The starting design was a 70-residue helical minibinder that lay with its third helix against a largely nonpolar, helical surface of the target, a CopG family transcriptional regulator from Legionellaceae. Nothing was measured experimentally, and all structures and binding effects are computational predictions.

Target sequence: MPRVTITLPNALYAKLIKYAGDNDDSLSYTITKMTEIGLMVTEKSQEYQSAEDQFSEIEKHCFKLMIQMNALLKNIASKQMDYGQEEFKKLMDLSINKYQELMGIAPEEL

Starting binder sequence: DKLSLEEILKESFRIAREGPEKVDEAARFFAENLGKYADEISPRLVKAFYRTFLMVLELAKEGGYLHLLQ

A model of the two together, with the target as the first chain:
Amino acid sequence: MPRVTITLPNALYAKLIKYAGDNDDSLSYTITKMTEIGLMVTEKSQEYQSAEDQFSEIEKHCFKLMIQMNALLKNIASKQMDYGQEEFKKLMDLSINKYQELMGIAPEEL
Amino acid sequence: DKLSLEEILKESFRIAREGPEKVDEAARFFAENLGKYADEISPRLVKAFYRTFLMVLELAKEGGYLHLLQ
Repeated sequence: MPRVTITLPNALYAKLIKYAGDNDDSLSYTITKMTEIGLMVTEKSQEYQSAEDQFSEIEKHCFKLMIQMNALLKNIASKQMDYGQEEFKKLMDLSINKYQELMGIAPEEL
Repeated sequence: DKLSLEEILKESFRIAREGPEKVDEAARFFAENLGKYADEISPRLVKAFYRTFLMVLELAKEGGYLHLLQ
């Protein structure tokens, strides 16, 4: 396992120390965890770009509109300060049930 | 000859903005018009698109934010 020395901006260092303390983790583990998450997010973005090139033009437009709807969903949810994971699960279940009611079929998960 | 995906979304939101009692009508309008794309969009993507739309509608209805739908 390689050892490295890094220089961190003071504001970032303070956030990492606070996060490590709040989670009862070492600073080294905290930096590793956040870097792994950052790499996963970056790699996921590149995968979406590559996968998007495999879709038809209409399907690409569909993805664009879904991104816009997701942004709207987050905006509305932020106005309801108590909306957390449990509430989103209930919202998902309600949407699936409404889909079944309107279409008369059970939606497939994926 | 058929509404574009953007037109479907916009008209569905317009119907939903008329009030909570119109949310089911908006969902039905969206589903019927999206169904015309069954040969052009994979079934999994169609379901994801519709589910996302329904989540927006139900959240806005529950919170009283239907007026924010564009």

Along that third helix, binder F49, T52, F53 and V56 gathered around target M69, while M55 and L59 both reached target L73 and L91. Binder K47, Y50 and L54 lay against target Y99. The first helix added L5, L9 and F13, and the tail rested Y65 and L68 on target K79. Binder D24 and E58 formed salt bridges with target K98. Each new design was built on the best one so far, called the template.

The predicted binding outcome for L45V, with the starting design as the point of comparison, was a gain. Early in the third helix, leucine had touched target E59, C62, F63 and M66. Valine kept the first three and exchanged M66 for F55, while binder E6 gained a hydrogen bond to target H61. The shorter side chain may have let this end of the binder settle more comfortably. This design became the template.

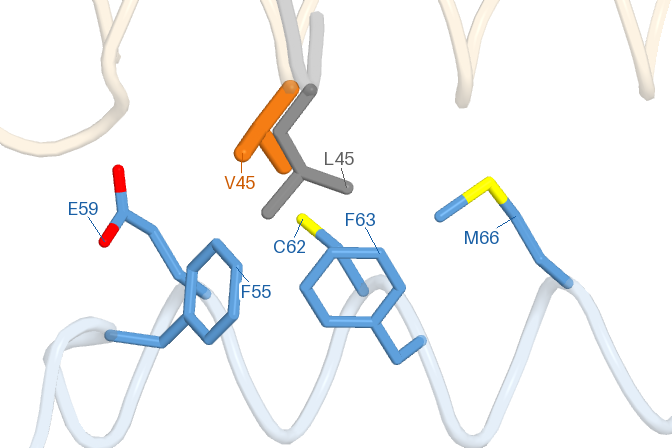
L45V with target F55, E59, C62, F63 and M66, showing the old side chain in gray, the new one in orange and target residues in blue. The close-ups each come from a single predicted structure, whose polar contacts are dashed; a bond that most other predictions lack is treated as absent in the text.

The F53L change seemed to do nothing to predicted binding. Both side chains reached target M69 from the middle of the third helix, suggesting that this contact did not require an aromatic ring. Elsewhere, binder F13 picked up target M69 and binder L54 lost target Y99. The template kept F53.

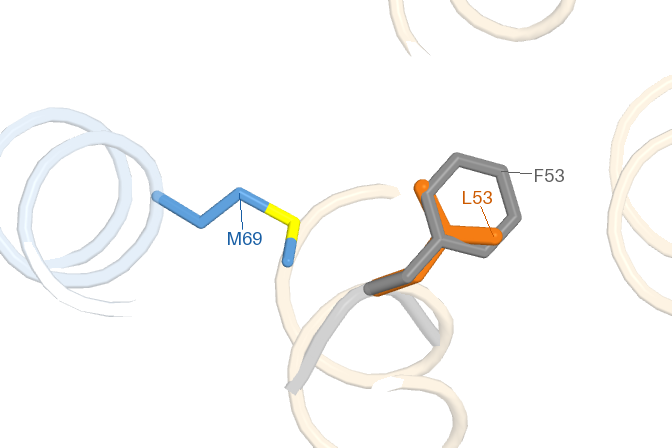
F53L beside target M69, with the old binder laid onto the new pose.

Against the target, the design carrying E58R and L69Y was predicted to perform far worse than the template. Binder E58 had only grazed target L91, L94 and K98, and L69 in the tail had brushed target L72 and I76. The mutant could not be placed reliably, so its contacts offered no explanation. Repulsion between arginine and target K98 was plausible, but neither mutation was tested alone. Both were dropped.

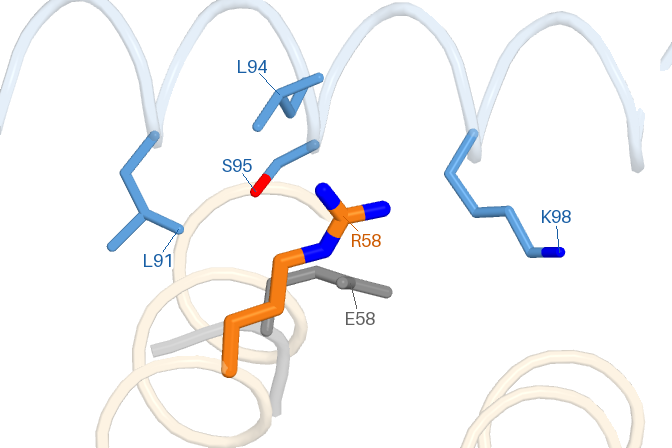
E58R with target L91, L94, S95 and K98.

When it came to L5P with R51V, modelled binding got better. Proline, near the start of the first helix where its rigid backbone is often tolerated, kept target I58 and C62 but gave up H61. In the third helix, valine retained arginine's contact with target I96 and added Y99, putting a small nonpolar group on a nonpolar patch. Binder E6 lost its hydrogen bond, while L9 gained target L65. Either mutation could have driven the improvement, and both joined L45V in the template.

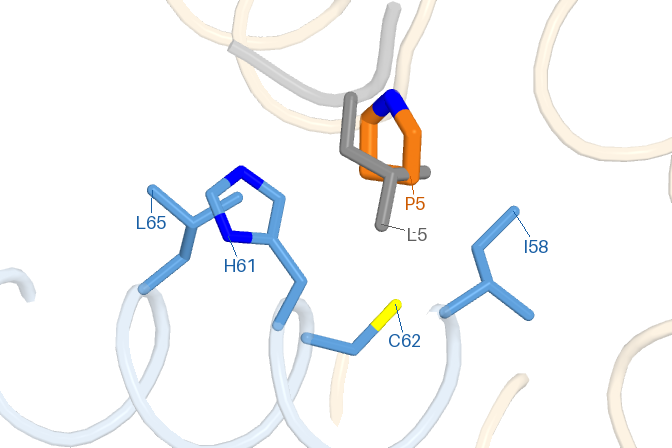
L5P with target I58, H61, C62 and L65.

For M55L with G63N, the computed outcome relative to the template was a loss. Leucine preserved the contacts with target L73 and M92 and the backbone hydrogen bond to S95, but no longer reached L91. At the end of the third helix, asparagine met target Q80 and Y83, where glycine had hardly touched Q80. Losing methionine's reach or glycine's backbone freedom may have outweighed that added contact. Neither mutation was kept.

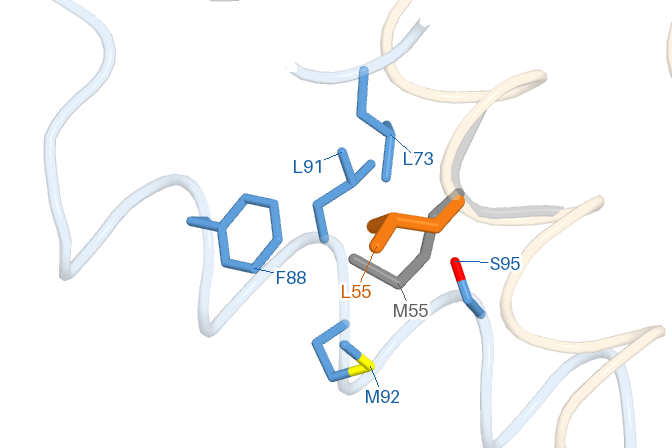
M55L among target L73, F88, L91, M92 and S95.

The R44G mutation appeared to make no difference to predicted binding. Arginine had leaned on target F55 from the start of the third helix, whereas glycine had no consistent partner. That contact probably contributed little, and the template was left as it was.

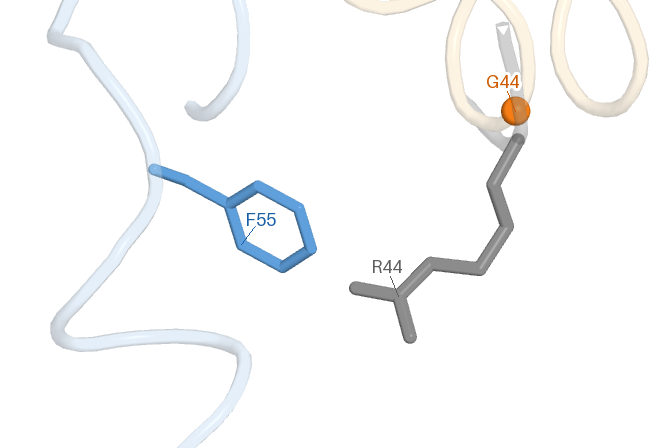
R44G beside target F55.

The Y50L design performed far better than the template in the predictions. Tyrosine, on the third helix, had contacted target Y99, L102 and M103. Leucine held only Y99 and M103, but binder A31 and L54 now closed onto target L102. Replacing a bulky, hydroxyl-bearing ring with a compact aliphatic group may have allowed the second and third helices to fit this patch together. Y50L was carried forward.

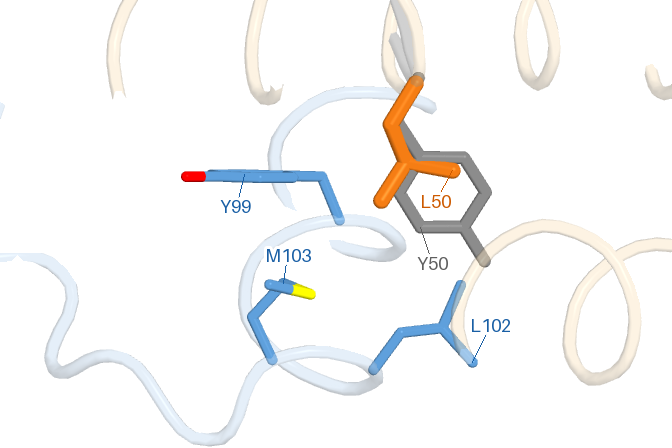
Y50L with target Y99, L102 and M103.

With L50R and E58L together, predicted binding got worse. Arginine still lay against target Y99 and M103, but binder A31 and L54 both lost target L102. Position 58 shifted from target L91 to L94 and S95. A long, charged side chain probably suited the nonpolar patch poorly, although removing the glutamate may also have cost something. The template retained L50 and E58.

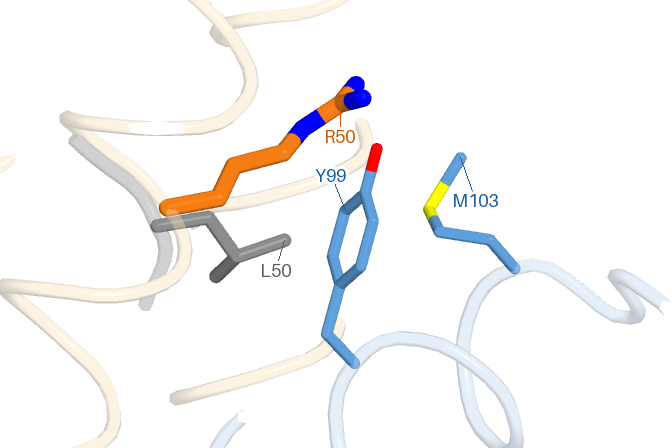
L50R against target Y99 and M103.

The modelled outcome for I41L with L54M, set against the template, was a loss. In the loop before the third helix, leucine kept target I58 and E59 and added C62. Methionine at 54 held target S95 and K98 but let go of Y99 and L102, and binder E58 lost target L91. Thinner packing around target L102 was a likely cause, though the pairing left it unproven. Both mutations were set aside.

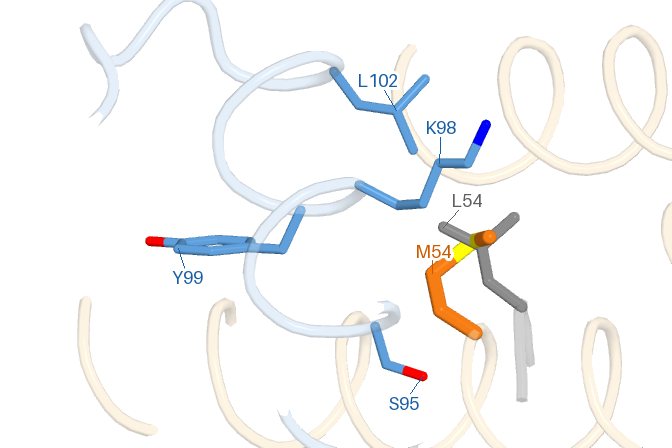
L54M with target S95, K98, Y99 and L102.

The T52H change seemed neither to help nor to hurt computed binding. Threonine had touched target M69 at the centre of the interface, and histidine added M66 and a hydrogen bond to N70. Meanwhile, binder F53 lost target M69. That loss, or the cost of stripping water from a polar ring, may have cancelled the benefit. T52 stayed.

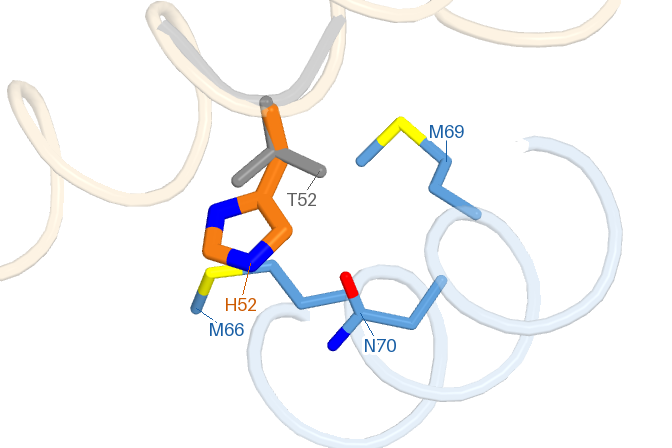
T52H with target M66, M69 and N70.

Against the target, the R28Y design was predicted to perform on par with the template. Arginine on the second helix had only skimmed target L102, while tyrosine rested on L102 and I105 and hydrogen-bonded to E101. The contacts did not explain why these additions brought no advantage, and the mutation was not adopted.

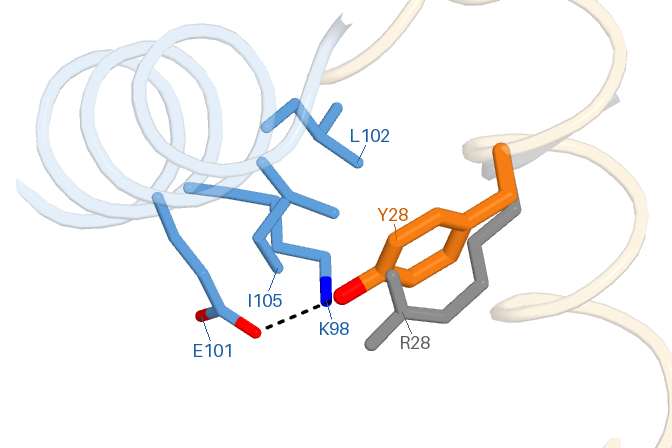
R28Y with target K98, E101, L102 and I105.

As for F53V with E62W, binding was predicted to get worse. Valine scarcely reached target M69, and binder F49 lost that residue too. Late in the third helix, tryptophan settled on target Q80, replacing glutamate's faint contact with Y83. Since leucine had been tolerated at 53, valine may have been too short to maintain the central packing, though tryptophan could have shared the blame. The template did not change.

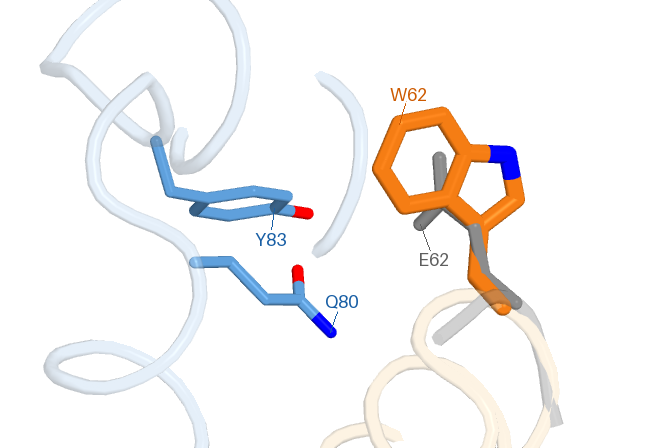
E62W beside target Q80 and Y83.

The predicted outcome for L59F with L68Q was a large loss against the template. Binder L59 had nestled among target L73, I76, A77, Y83 and L91. Phenylalanine kept these and added Q80, but binder V56 came off target L73, as though the ring had wedged the helices apart. In the tail, glutamine replaced leucine's packing against target K79 with a hydrogen bond. This design could not separate the two effects, and it was discarded.

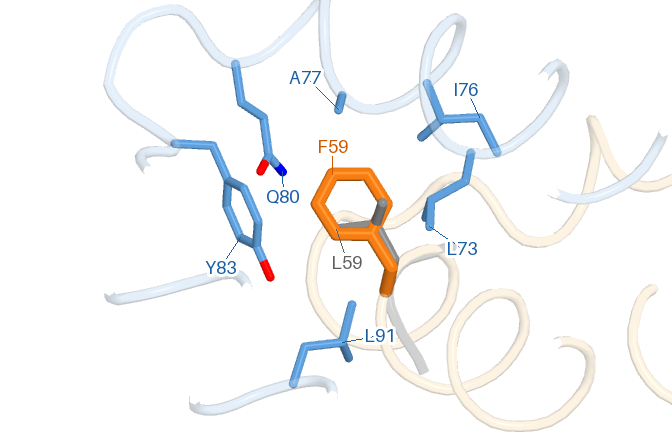
L59F among target L73, I76, A77, Q80, Y83 and L91.

The Y65W change seemed to hurt modelled binding. Tyrosine in the tail had spanned target I76 and K79, whereas tryptophan held only I76. Binder L68 also lost target K79, and both F13 and V56 lost target L72. The larger ring apparently disturbed its neighbours more than new contacts elsewhere, including binder L59 with target M81, could repay. Y65 remained.

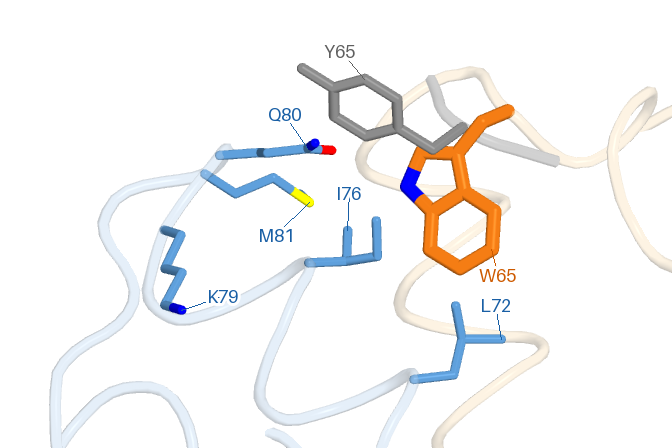
Y65W with target L72, I76, K79, Q80 and M81.

In the predictions, the V56M design performed worse than the template. Methionine met the same target residues as valine, M69, L72 and L73. Binder F13, however, lost target L72, while binder E40 gained a backbone hydrogen bond to target S56. The longer side chain may have crowded a central site that valine already filled, and V56 was retained.

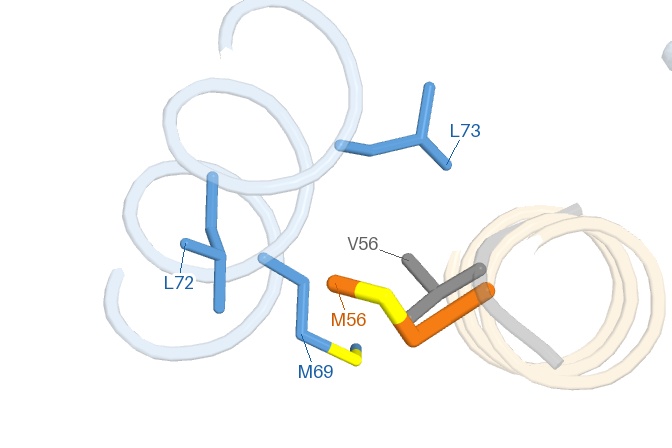
V56M against target M69, L72 and L73.

When it came to K47F with L59V, predicted binding stayed where it was. Early in the third helix, phenylalanine kept lysine's contact with target Y99 and added I96 and L110. Valine at 59 held most of leucine's partners, trading target L91 for M81. Binder E62 gained a hydrogen bond to target Y83, but the tail released target K79. The mutations may each have been neutral or may have offset one another, and neither was taken up.

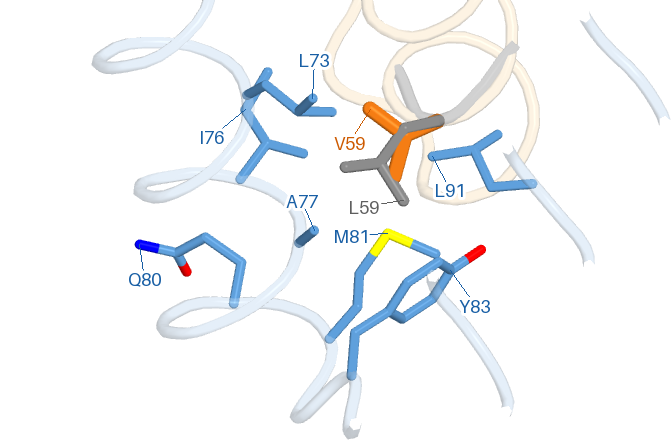
L59V with target L73, I76, A77, Q80, M81, Y83 and L91.

For L59F with L69M, the computed outcome compared with the template was a heavy loss. Methionine in the tail made firmer contact with target L72 than leucine had, while binder L68 lost target K79. Phenylalanine again added target Q80, and binder V56 again lost target L73. The same disruption with two different companion mutations pointed to L59F as the likely cause, although it was never tested alone. The design was rejected.

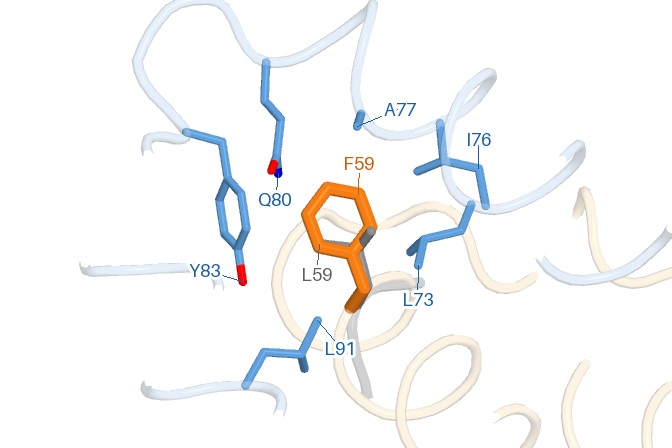
L59F surrounded by target L73, I76, A77, Q80, Y83 and L91.

The best design overall was the template carrying L5P, L45V, Y50L and R51V. It was predicted to bind far better than the starting design, and its interface was modelled with confidence.

Final binder sequence: DKLSPEEILKESFRIAREGPEKVDEAARFFAENLGKYADEISPRVVKAFLVTFLMVLELAKEGGYLHLLQ

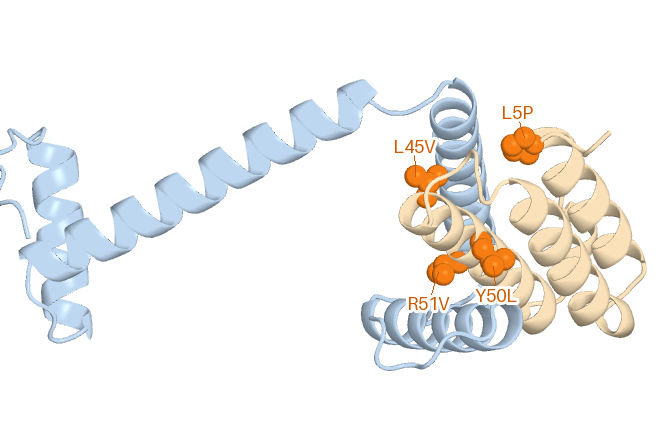
The whole final complex, with the target in pale blue, the binder in pale orange and the side chains that differ from the start as orange spheres.

On this target, the predictions favored a helix lined with closely fitted nonpolar side chains. Binder F49, T52, F53 and V56 carried the centre around target M69, with phenylalanine or leucine acceptable at 53 and valine preferred to methionine at 56. Binder M55 and L59 covered target L73 and L91, and tyrosine at 65 held the tail against target I76 and K79. The clearest predicted gain came at target Y99, L102 and M103, where leucine at 50 worked alongside binder A31, V51 and L54. Near target I58, E59 and F63, the favored arrangement used compact residues, with valine at 45 accompanied by binder P5 and I41.

The predictions argued against extra bulk at 56 and 65, tyrosine at 50 and, most probably, phenylalanine at 59. Arginine at 50 or 58, valine at 53, methionine at 54 and leucine at 55 also deserved caution, though each appeared only in a pair. New hydrogen bonds from 28 or 52 brought no predicted benefit. Overall, the models favored side chains that filled their own sites while leaving their neighbours seated on the target.